User: How does a small protein grip a site that is largely hydrophobic helix surface, interspersed with charged side chains? The target is a Sigma-70 family RNA polymerase sigma factor from Actinoplanes italicus, and the binder has three helices.

Target: MPDVRVDSVDGPVTQRAAMLSALSALTSRQRAVIVLRFFCDLSVEQAAVELNCTAGTVKSQTSKALQAMRTAMTGEEAEVHRG

Starting binder: MISAKELEIIIFIAAMLLVENMASSEKKKRITERIEKKMEYKRENDPEIFDEALELYKEIEGQ

Reply: It has to bury that surface without stranding charges. Every structure and binding effect here is a computed estimate, not a measurement. Each variant is compared with the baseline, the best design so far, and its mutations carry forward only if it does better.

User: Suppose the binder gets A14L, in its first helix. Is that an upgrade?

Reply: No, it is predicted to be a wash. Alanine only grazes the target, while leucine reaches target L23, L26, R31 and I34. Binder R34 loses its salt bridge to target E50, which may offset the extra burial.

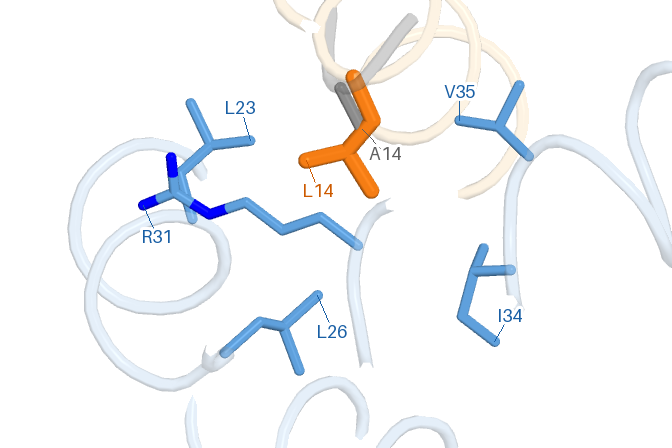
A14L beside target L23, L26, R31 and I34, with the old side chain gray, the new one orange and target residues blue. These views use one predicted model apiece and draw its polar contacts as dashes; the text goes by what most predictions agree on, which may be fewer bonds.

User: Tell me whether I35F with I60Y affects binding.

Reply: It seems to: predicted binding weakens. In the second helix, F35 keeps target F39 but loses target V35. In the third, Y60 adds target L23 to its L20 contact. Polar links to target Q15 and E50 disappear, and either mutation could be responsible.

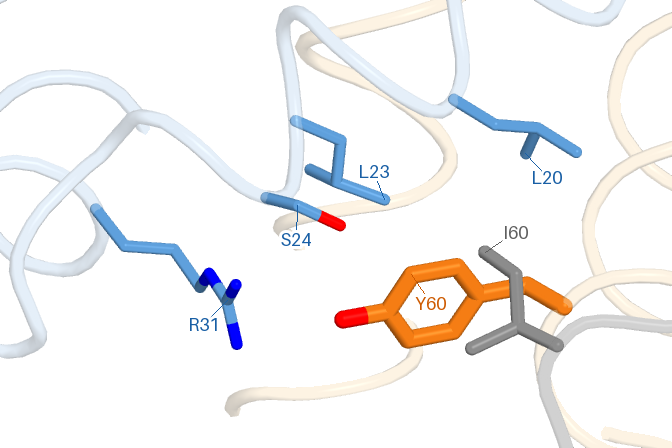
I60Y near target L20, L23 and S24.

User: Is the binder worse after A14P?

Reply: Yes, it is predicted to bind worse. Proline meets target L23, R31 and V35 more closely than alanine, but cannot donate a backbone hydrogen bond. It probably distorts the helix, and binder I10 loses target L23.

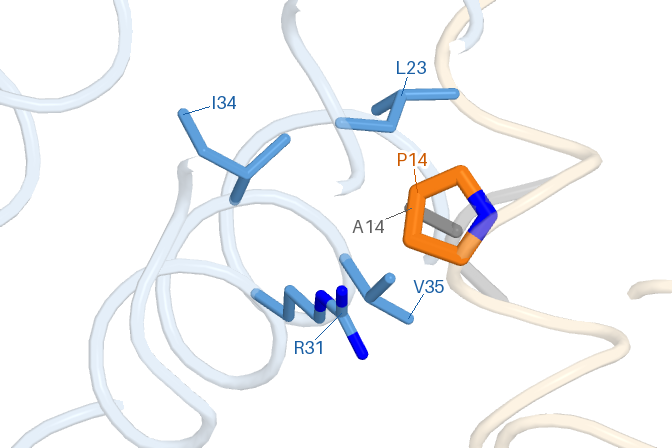
A14P near target L23, R31 and V35.

User: What would you expect I35V to do to binding strength?

Reply: Probably nothing. The smaller valine still rests against target V35 and F39, so isoleucine's extra carbon appears dispensable.

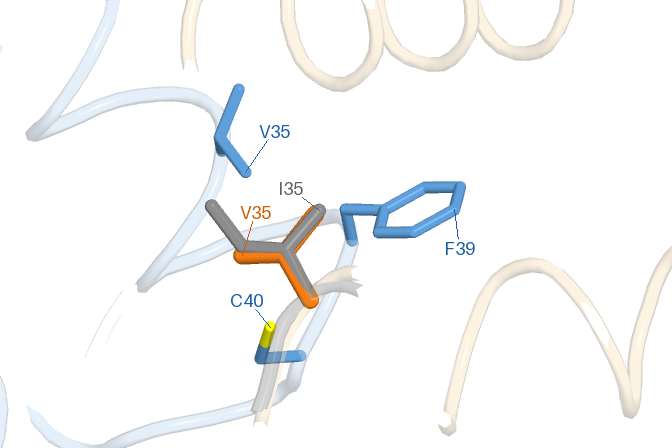
I35V beside target V35 and F39.

User: Does N21E, in the first helix, improve or worsen binding?

Reply: It improves predicted binding and enters the baseline. Both side chains merely brush target R31, though glutamate's negative charge may suit that arginine. Elsewhere, binder K28 gains a hydrogen bond to the target E50 backbone and binder I31 meets target L36, while binder R34 loses its E50 salt bridge. The benefit may be indirect.

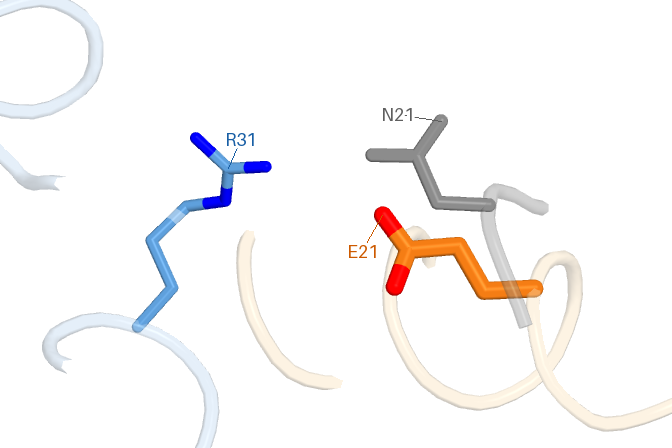
N21E near target R31.

User: Would I2L leave the binder binding any differently?

Reply: No, essentially no differently in the prediction. In this terminal loop, leucine keeps target M73 and gives up target R70, suggesting that the latter contact matters little.

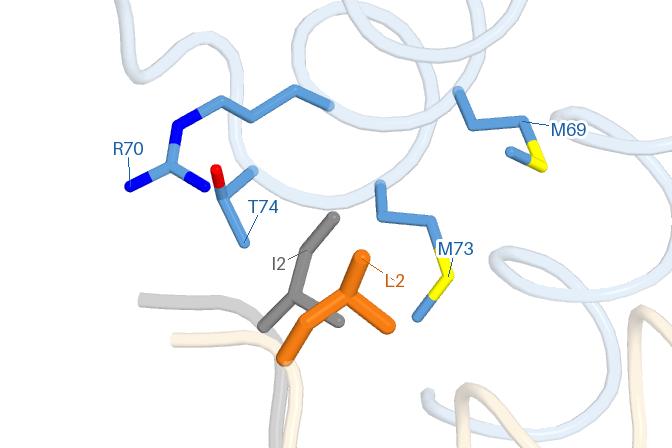
I2L near target R70 and M73.

User: Suppose M1S and I2M go in together. An upgrade?

Reply: Yes, a predicted upgrade, and both join the baseline. Position 1 only skims target T74 before and after, and M2 keeps target M73 while losing R70. These contacts don't explain the gain, and neither mutation can be credited alone.

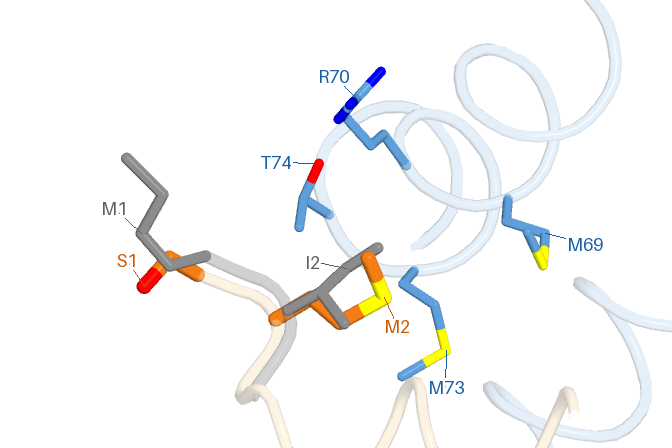
M1S and I2M near target R70, M73 and T74.

User: Tell me whether I10L affects binding.

Reply: It seems to: predicted binding weakens sharply. In the first helix, isoleucine lies against target M19 and L23, and leucine adds A22, M69 and M73. However, binder L7 loses target M69, and the binder's K28 and I31 contacts go too. Leucine may shift how the binder sits, given these particular neighbors.

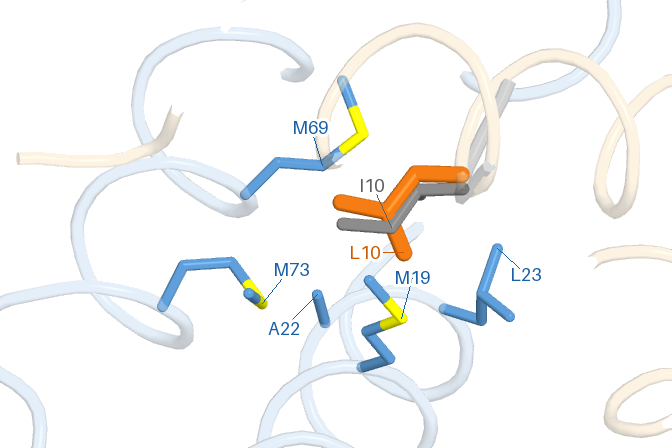
I10L among target M19, A22, L23, M69 and M73.

User: Is the binder worse after A14T with M39L?

Reply: Yes, it is predicted to bind far worse. T14 adds target V35 to alanine's R31 contact, and L39 touches target F39 as methionine does. Hydrogen bonds to target Q15 and E50 vanish. A polar, beta-branched threonine may suit this greasy helical position poorly, but its effect isn't isolated.

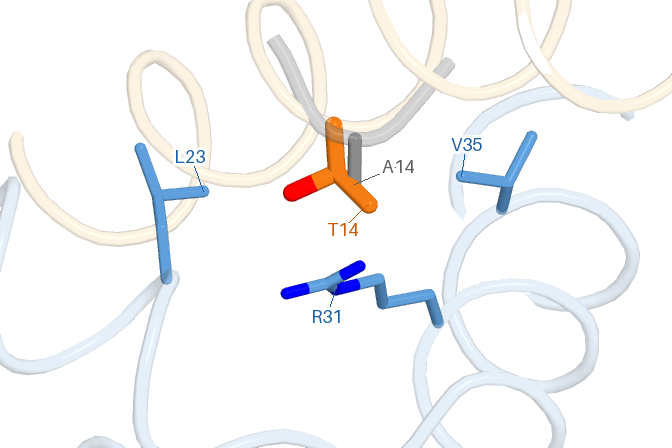
A14T near target R31 and V35.

User: What would you expect from I11Q, K28Q, K42D and I60M together?

Reply: Probably much weaker binding. Q11 trades target I34 for F38 and sets a polar amide against target F39. Q28 loses the hydrogen bond to the target E50 backbone, D42 nearly lets go of target F39, and M60 keeps target L20. Poorer hydrophobic cover for F39 is one plausible cause among several.

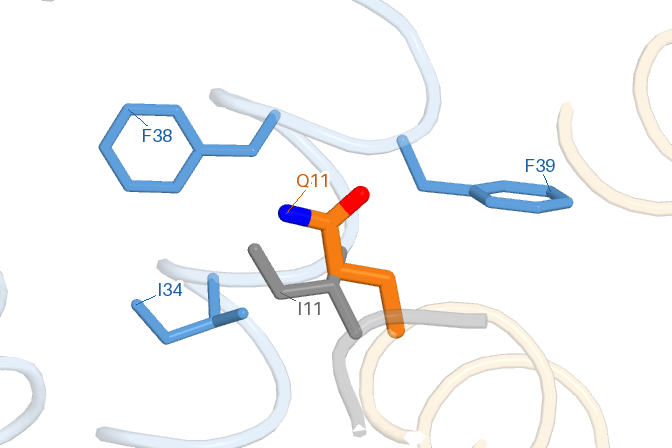
I11Q beside target I34, F38 and F39.

User: Does K38Y, in the second helix, improve or worsen binding?

Reply: It worsens predicted binding. Lysine lies along target F39, hydrogen-bonds to its backbone and forms a salt bridge with target D41. Tyrosine keeps only the nonpolar contact, so the lost charged group probably matters.

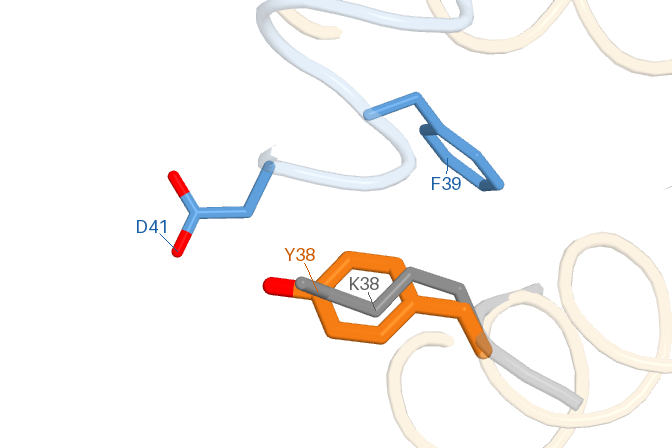
K38Y beside target F39 and D41.

User: Would E6V leave the binder binding any differently?

Reply: Yes, more weakly, by prediction. This first-helix glutamate hydrogen-bonds to target Q15 and leans on M73, whereas valine touches target M19 instead. A short, nonpolar side chain apparently serves this spot less well.

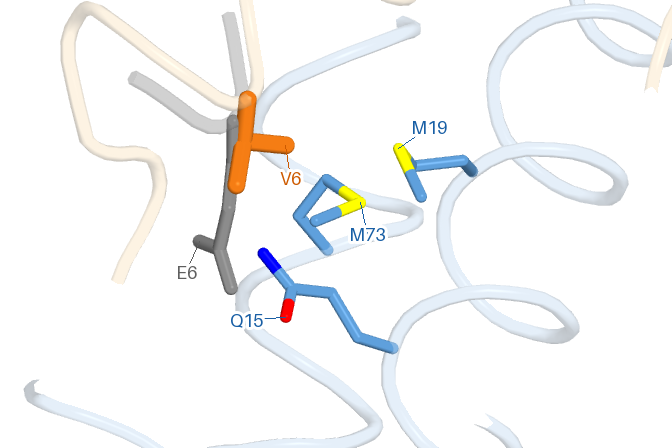
E6V near target Q15, M19 and M73.

User: Suppose R34Y and L56R are swapped in. Is that an upgrade?

Reply: No, a predicted downgrade. Y34 settles against target C40, L42 and E50, where arginine makes little contact. But R56, in the third helix, gives up leucine's hold on target R16 and L20. Its positive charge may be repelled by R16, though the mutations can't be separated.

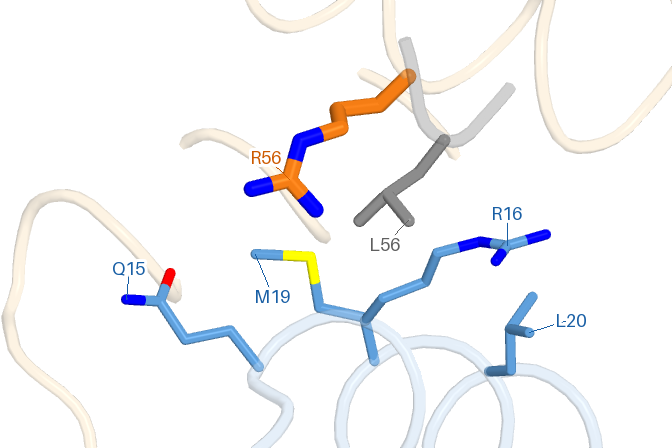
L56R near target R16, M19 and L20.

User: Tell me whether I11L with K27R affects binding.

Reply: It seems to: predicted binding falls steeply. L11 keeps target I34 but exchanges F39 for F38. Loop position 27 has no lasting target contact either way, which makes the changed shape at 11 the likelier, though unproven, cause.

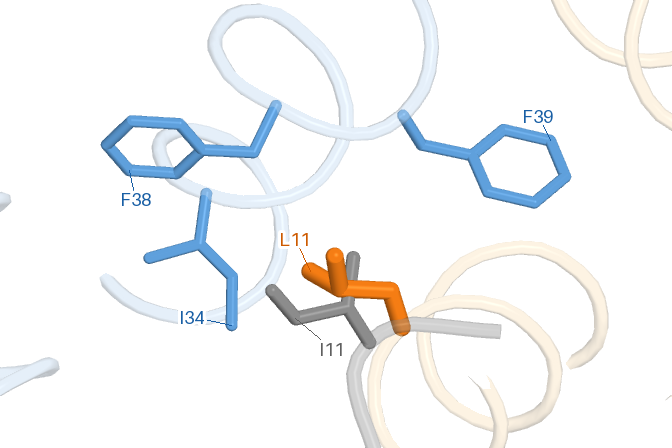
I11L beside target I34, F38 and F39.

User: Is the binder worse after L17A with R34Y?

Reply: Yes, it is predicted to bind far worse. In the first helix, alanine loses leucine's contact with target R31. Y34 again meets target C40, L42 and E50, now hydrogen-bonding to E50. Uncovering R31 may be costly, but both variants with Y34 decline, so tyrosine could share the blame.

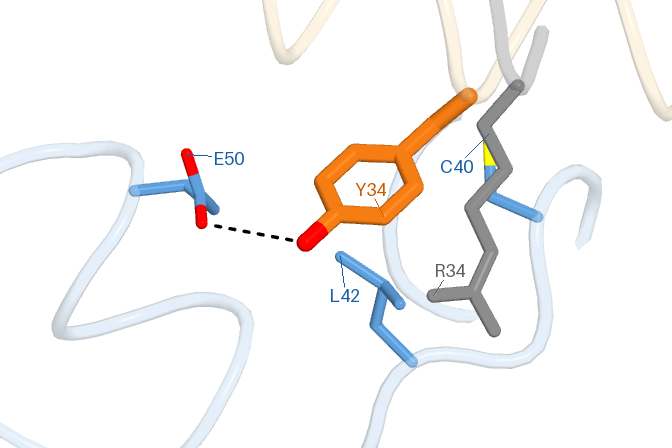
R34Y beside target C40, L42 and E50.

User: What would you expect from L7W, I10L, A14L and I60F together?

Reply: Probably stronger binding, and this becomes the baseline. W7 keeps target M69 and adds L66. L10 again adds target A22, M69 and M73. L14 extends from target R31 to L23, L26, I34 and M69, while F60 spreads from target L20 to L23 and S24.

The larger or reshaped side chains plausibly fill the hydrophobic surface together. On earlier baselines, I10L alone is predicted to be very harmful and A14L neutral, so context seems to matter, and no single mutation earns the credit.

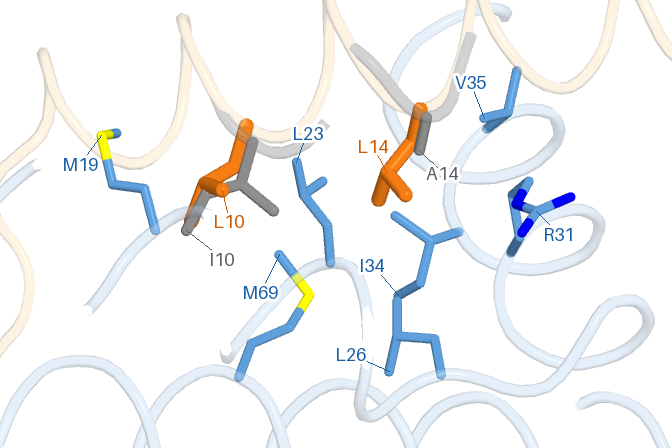
I10L and A14L among target M19, L23, L26, R31, I34 and M69.

User: Which design is best overall?

Reply: That last variant, which is predicted to bind far better than the start, with a confidently modelled interface. It carries M1S, I2M, L7W, I10L, A14L, N21E and I60F.

Final binder: SMSAKEWEILIFILAMLLVEEMASSEKKKRITERIEKKMEYKRENDPEIFDEALELYKEFEGQ

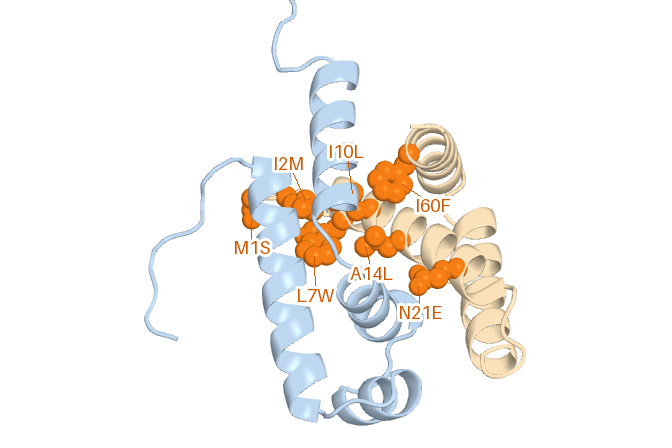
The final complex, with the target pale blue, the binder pale orange and side chains that differ from the start as orange spheres.

User: What does this target want from a binder?

Reply: The predictions favor a hydrophobic first helix, with binder W7, L10 and L14 jointly covering target M19, L23, L66 and M69, and binder L56 and F60 alongside on target L20. Target F39 is covered by binder I11, A15, I35, M39 and the long chain of K42. Isoleucine or valine serves at binder position 35.

Around that core, they favor binder K38 against target D41, binder E55 and E59 against target R16, binder L17 and E21 near target R31, and glutamate over valine at binder position 6.

They disfavor proline at binder position 14, tyrosine at 38 and I10L on its own. With less certainty, since these mutations come in combinations, they discourage replacing binder I11, shrinking L17, tyrosine at 34, and polar or charged side chains at 14 and 56. Extra contacts alone do not reliably improve predicted binding.